The target is a ParA family protein from Enterobacteriaceae.

Target sequence: LVGQRMKSEQISLKESLMASSRVSVSDDSVDGVDRLIYNHCLNKKNLSDFFGKSRVTFTNILSYLEEKEVVGAPIYQNKNHLYTRWDVQKIMDALGYPKYRDHYFSRAIVTQNHKGGTGKSTTSVALAVAAALDLQLNARVLMIEWDPQGSIGSSMIQSVSEDDVFLTAIDAILGIYEENSEYKKYLDSGFSEEEIITNMPFSTHLPNLDVITAFPTDARFKDKYWQCSREERTSLLLRFKEVILPVLKQNYDLIIIDTPPEDSPLIWAADEAADGILVAVSPREYDYASTTDFMLTISERFKQSPSKGDNL

Starting binder sequence: MDESKPKFHIIFLDAETGKAVRRTLKRPPTKEEIEEEFERFEDLINGDGEEIDLLLEVKEGDKFIIFLVL

The two are predicted to dock like this:
């Protein structure tokens, strides 16, 4: 059941990532967001097969939903009606398709590379996109970029206005202690932390995938951590887990945290909050000794966290 | 037993076949436990492996490490 879905998701993730990379990133072809939307459209056959309904029955359902203004007119191209993933999500919602949280708990997963030589965090994007594309899973997915040097989060944001304020996860951790932070300005204006945190994610081209980006200034977490007292350090490591993540879990089913391949207080905060850690490797990079050592290293990190593995 | 305490799951998963092994512990694993599970994974990867419902078998509050072979 779910294991078969995870297998399908992982195969689909690999294929989707490779296709998206080749189409959307290769060469000078540039219709960015619009092209990504069109590349993930579904036709009536795809949808009727998914819902297990005849084409006639499903066409009648679509006509009804269009008349009720639940969905707009489909894209008409090459004699086909194409439905965006936004349209598909509206159809699924209108038909009452089961949601992830009807059966499963919200989970935060830290992704780490077994051998982090290149600095690219494609595993996190691939996992997040595949989960978002899996109609049967029907999960709301949040990707959090945790690497101050990462650029994936900003590249995924669909559109921005001049007035948009981007808050990172680190801004939410530290901002209450920073005199002129944007986070503190929102608090001083009367917003609750719940209101601020709920509005931190930005949408992507997929309806069930949102992102919180990172900025180079997030590197300040490490400096702040070492300047603090022992008690303050513990508070910093626990703040994401105890204050920020629970609010995010109210609206997201899978939270994918993309961490850099380092051992620092920044990573410890993410690991403390995570429900699990996912390590991805290629078949050629994987061997008995290095795999065992790496997994033991991760396990030792849990013993050194503020929880000291009490959650395990 | 302390069934209220969260557990720790070690999972080795092959993305190509979907085959997985899982070991559930009451505390973080020893090196020997990781090695044993890795050997089980190697032995099962070429056989008729068992699919695991990870989302149902990992309870709220449990910790897990998934080693995913692409």

Every structure and binding outcome described here comes from prediction, and nothing was measured.

The first step combines E42D and K63R, and is predicted to improve binding. In the binder's helix, Glu42 hydrogen-bonds to target Tyr286, whereas the shorter Asp finds no lasting partner. In its third strand, Lys63 bonds to the backbone of target Ala274, while Arg bonds to that of Phe302. The binder also repositions, bringing its Pro29 against target Phe302 and its Phe38 against Met295, though its Ile34 leaves Thr292 and Leu296. This repacking may explain the gain, but neither mutation can be credited alone. The pair becomes the template, the design on which further mutations are made.

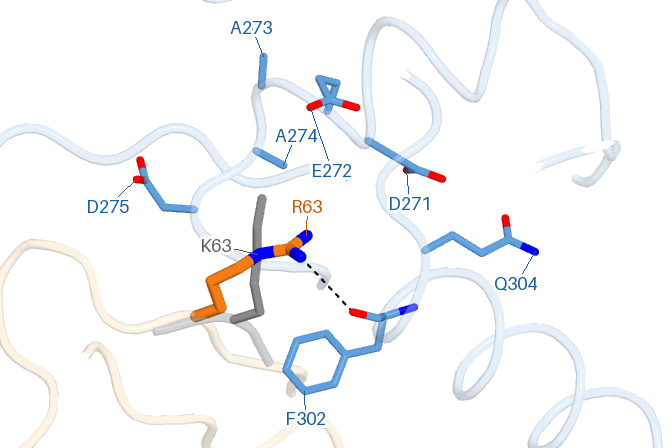
Close-up of K63R near target Ala274, Asp275 and Phe302, with the old side chain gray, the new one orange and target residues blue. Throughout, dashed lines are the polar contacts of just the one model drawn; only those that persist from model to model count as bonds in the text.

With L56F and F67K, predicted affinity falls sharply. In the template, the binder's loop residue Leu56 rests on target Tyr104, and its strand residue Phe67 on Ile298. The mutant cannot be placed reliably, so its contacts are unknown. Putting a charged Lys on a hydrophobic surface is a plausible cause, although the loop mutation may contribute.

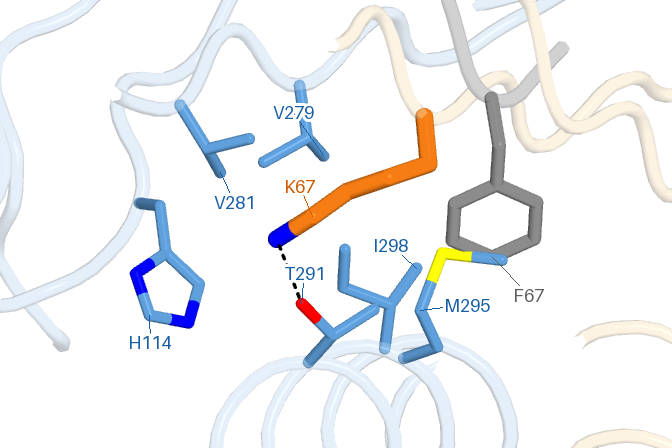
Close-up of F67K with target Val279, Met295 and Ile298.

The next step, L56I with L68W, is expected to hurt binding. Binder Ile56 loses the contact Leu made with target Tyr104. On the third strand, Trp68 keeps the backbone hydrogen bonds to target Val279 and Val281 and adds contacts with Thr123, Leu278 and Ala280. However, the binder shifts, undoing the Phe302 and Met295 contacts gained in the first step. A large ring may win local contacts at the expense of the overall fit.

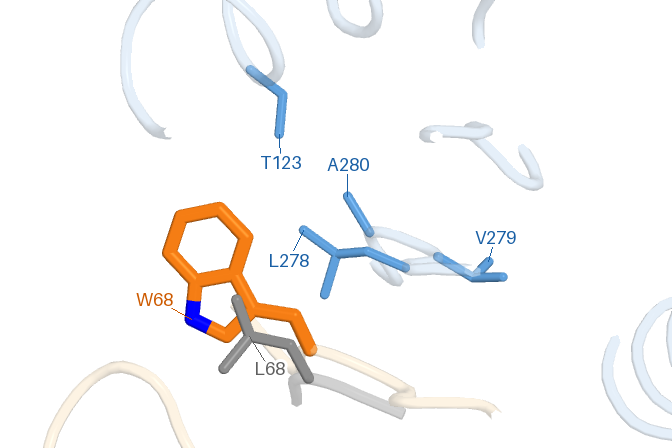
Close-up of L68W with target Thr123, Leu278 and Ala280.

V58E and E60R together are predicted to impair binding severely. In this binder loop, Val58 makes a backbone hydrogen bond with target Arg107, and Glu58 forms a salt bridge instead. Arg60 lies against target Phe105, as Glu did. The binder moves and again gives up the first step's contacts with Phe302 and Met295. An exposed salt bridge competes with water and may be poor compensation.

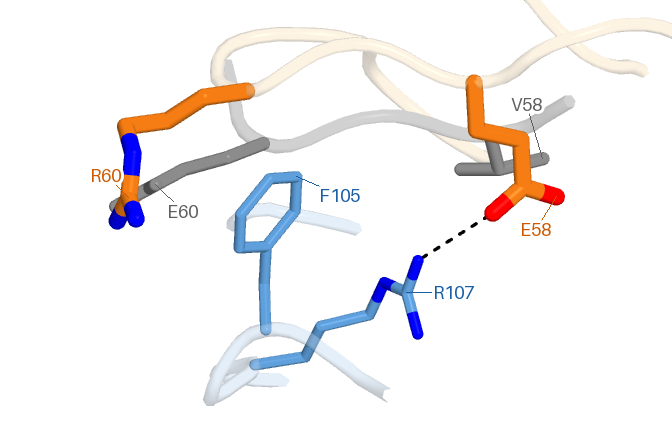
Close-up of V58E and E60R with target Phe105 and Arg107.

For I66L with L70D, predicted binding is essentially unchanged. Binder Leu66, like Ile, touches target Leu278 and pairs through its backbone with Ile277 and Val279. At the binder's C-terminus, Asp70 loses Leu's contact with target Ala280 but keeps the backbone pairing with Val281. Retaining these bonds may cushion the changes, even as the binder shifts. The template stays as it is.

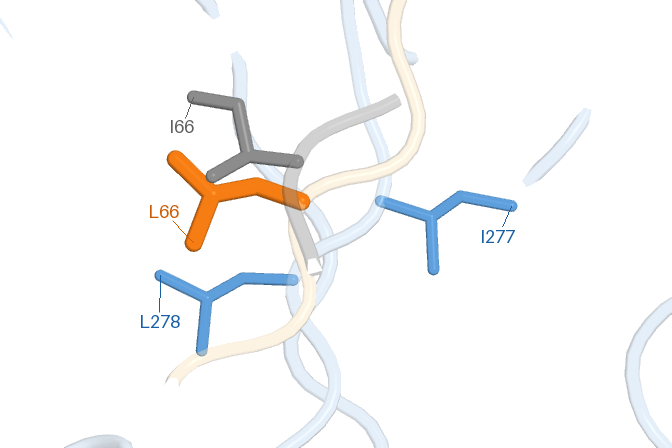
Close-up of I66L with target Ile277 and Leu278.

Combining E35D, I45L and D62P lowers predicted affinity greatly. Binder helix position 35 only grazes target Thr292 before and after, and loop position 45 has no regular partner in either form. Position 62 trades a faint contact with target Asp275 for one with Arg107. These local differences explain little. Proline restricts the backbone just before the third strand, which might underlie an accompanying shift that separates binder Glu60 from target Phe105.

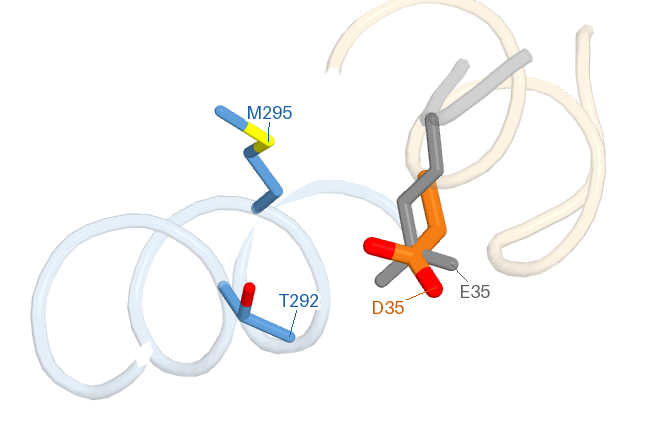
Close-up of E35D with target Thr292 and Met295.

K31A paired with I66L is expected to help binding. In the binder's helix, Lys31 lies along target Thr292 and Leu296, while the smaller Ala sits against Met295 and Leu296. Leu66 again preserves the contacts of Ile. Elsewhere, binder Asp42 gains a hydrogen bond to target Tyr286, and Arg63 one to the Ala274 backbone. A small nonpolar side chain may suit the hydrophobic face of the target helix, though K31A is never tried alone. Both mutations enter the template.

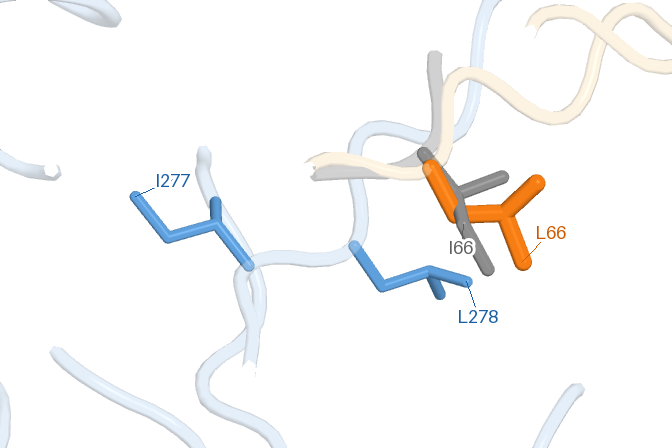
Close-up of I66L with target Ile277 and Leu278.

Predicted affinity rises when K26D, L54I and I65L are introduced. Binder loop position 26 has no stable target partner either way, but Ile54, in another loop, reaches target Val2 where Leu made no steady contact. On the third strand, Ile65 touches target Ile298 and Phe302, whereas Leu touches Ile277 and Ile298. The binder resettles, with its Phe12 on target Met295, Pro28 on Phe302 and Phe38 on Tyr288, although Ala31 leaves Met295. Differently branched side chains may fit these hydrophobic surfaces better, but their separate effects are unknown. All three mutations are carried forward.

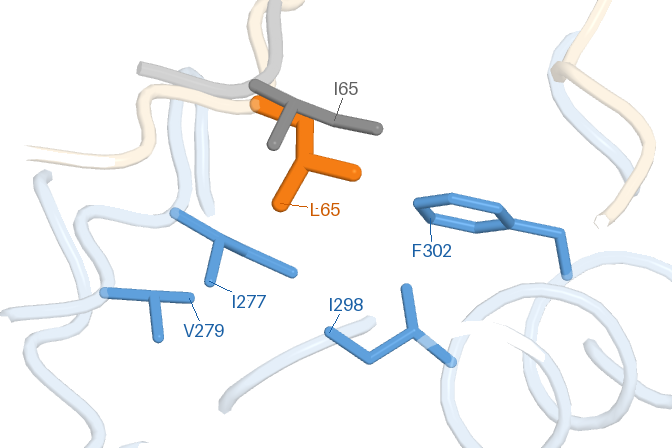
Close-up of I65L with target Ile277, Val279, Ile298 and Phe302.

L44A and L56K leave predicted binding about the same. Binder loop position 44 makes no persistent contact, and position 56 now only brushes target Tyr104, whether as Leu or Lys. Such marginal positions probably have little to lose. Binder Leu68 picks up a contact with target Leu278, with no evident benefit, and the template is retained.

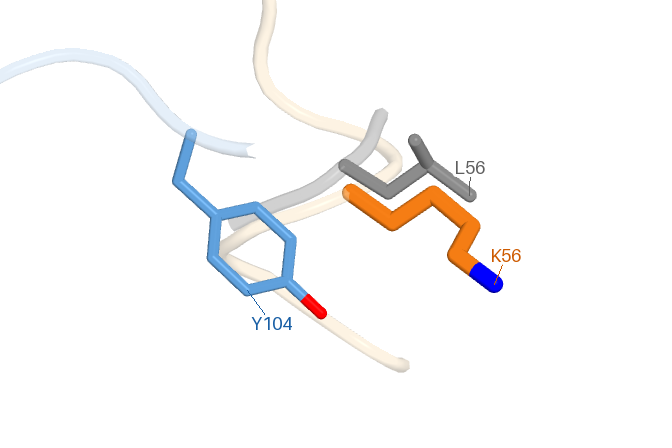
Close-up of L56K with target Tyr104.

A step with E3P and L70Q is predicted to impair binding strongly. Position 3, near the binder's N-terminus, has no steady partner as Glu or Pro, and Gln70 keeps the backbone pairing that Leu made with target Val281. The contacts do not account for the loss. Since an earlier template tolerated Asp70 alongside I66L, polarity at this position is not a sufficient explanation either.

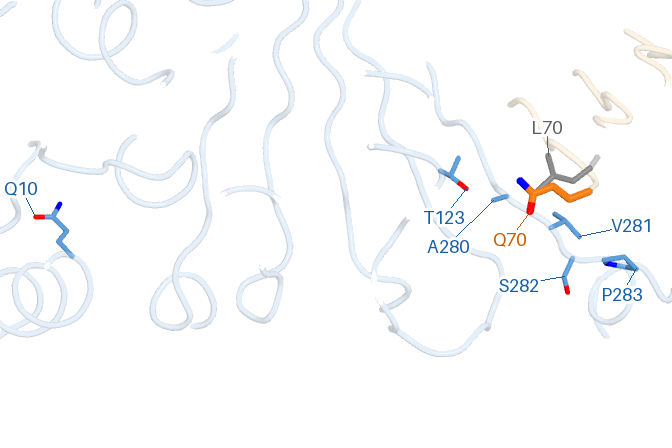
Close-up of L70Q with target Ala280, Val281, Ser282 and Pro283.

Predicted affinity holds roughly level with D42K and L56K. In the current template, binder Asp42 only skims target Tyr286, and Lys skims Tyr288 instead. Lys56 stays at the fringe of target Tyr104. Both positions appear too loosely engaged for their charge to matter much, and neither mutation is kept.

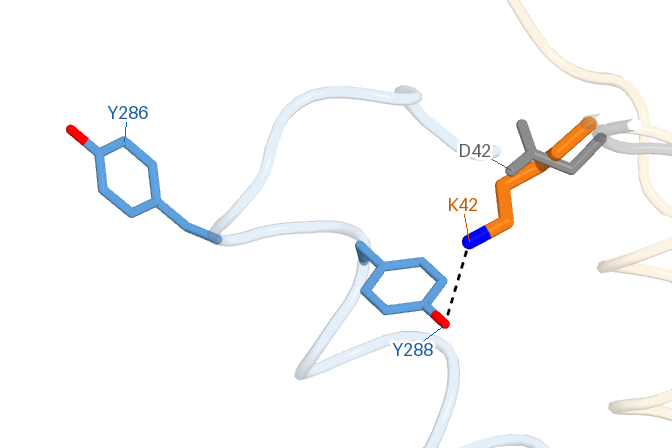
Close-up of D42K with target Tyr286 and Tyr288.

When D42K is paired with D62E, predicted binding is again about unchanged. Binder Lys42 lightly touches target Tyr286 and Tyr288, while Glu62 keeps the faint contact Asp had with target Asp275. Binder Phe38 loses its contact with Tyr288 at no clear cost. These edge positions seem to accept such polar replacements, and the template stands.

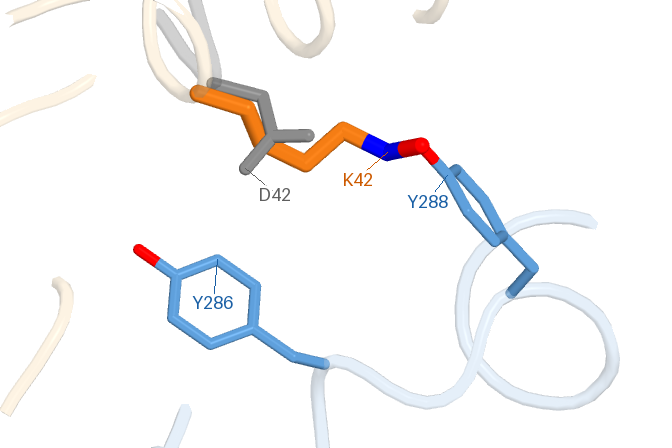
Close-up of D42K with target Tyr286 and Tyr288.

T17V with E39D is expected to hurt binding considerably. Binder loop residue Thr17 makes a glancing contact with target Lys7, which Val lacks. In the helix, Glu39 lies against target Tyr288, and Asp, shorter by a methylene, loses that contact. Binder Leu55 also comes away from target Tyr100, Tyr104 and Arg107. The loss may therefore reflect loosening in several places, and cannot be assigned to one mutation.

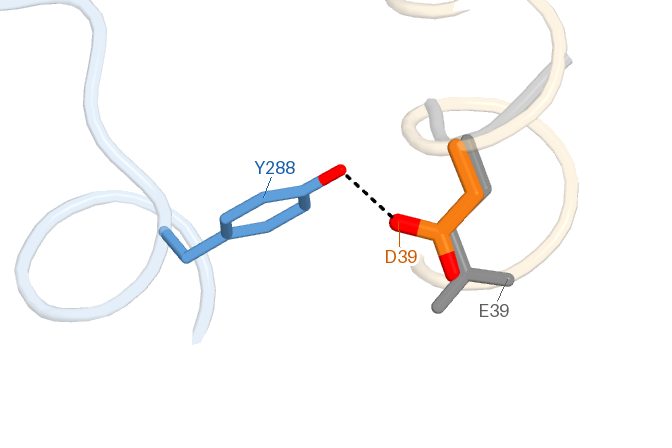
Close-up of E39D with target Tyr288.

With F12L, E60A and F67L, predicted binding is greatly reduced. In the template, Phe12 of the binder's first strand meets target Met295, loop residue Glu60 lies on Phe105, and Phe67 contacts Val279, Phe294 and Met295. No trustworthy placement emerges for the mutant. Leu is hydrophobic but smaller than Phe, so the replacements may leave the space around Met295 underfilled, while Ala may be too short to reach Phe105.

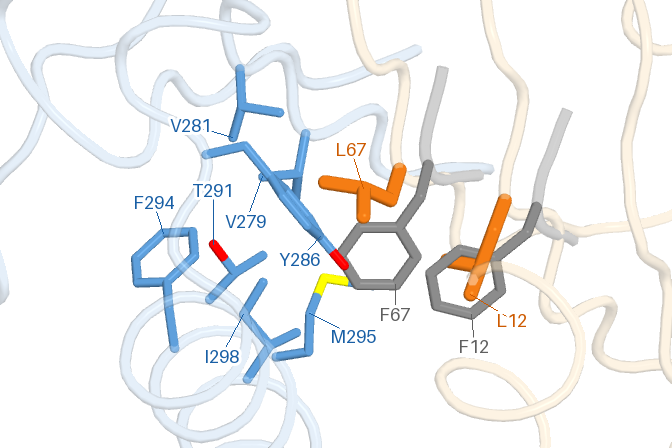
Close-up of F12L and F67L with target Val279, Phe294, Met295 and Ile298.

The best design is the last template, carrying K26D, K31A, E42D, L54I, K63R, I65L and I66L. Its interface is confidently modelled, and it is predicted to bind far better than the starting design.

Final binder sequence: MDESKPKFHIIFLDAETGKAVRRTLDRPPTAEEIEEEFERFDDLINGDGEEIDILLEVKEGDRFLLFLVL

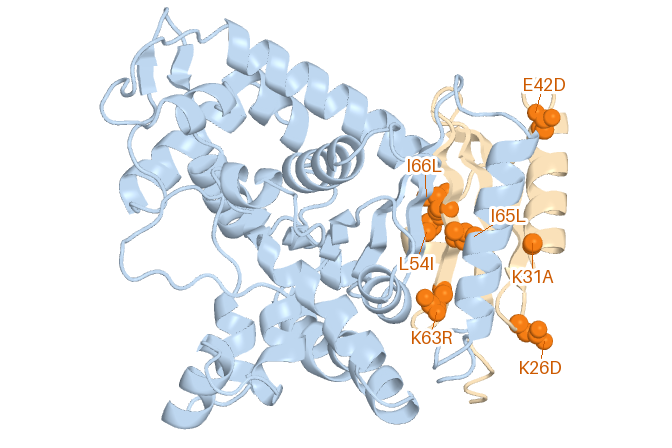
The whole final complex, with the target pale blue, the binder pale orange and side chains that differ from the start as orange spheres.

For this target, the predictions favor a binder strand that pairs with the target's own, through backbone hydrogen bonds from binder positions 64, 66, 68 and 70 to target Asp275, Ile277, Val279 and Val281. The favored side chains along it are hydrophobic: Phe64 against target Ile109, Leu65 against Ile277 and Ile298, Leu66 against Leu278, and Phe67 against Val279, Phe294 and Met295. Just before them, binder Arg63 bonds to the backbone of target Asp271 and Ala274.

They also favor nonpolar cover for the neighboring target helix. Binder Phe12, Ile34 and Phe38 gather around Met295, a small Ala31 sits by Leu296, and Phe8, Pro28 and Pro29 meet Phe302. At the margins, binder Glu39 reaches target Tyr288, Ile54 touches Val2, and Leu55, Val58 and Glu60 hold the stretch from Tyr100 to Arg107. Binder positions 42, 44 and 56 appear tolerant in the final template.

The predictions argue against replacing the aromatic rings at binder positions 12 and 67, enlarging 68 to Trp, shortening Glu39, placing Pro at 62, or changing the charges at 58 and 60. The E3P and L70Q pair also fares poorly, for unclear reasons. Each of these cautions rests on mutations made together, so it applies most firmly to the combinations tried.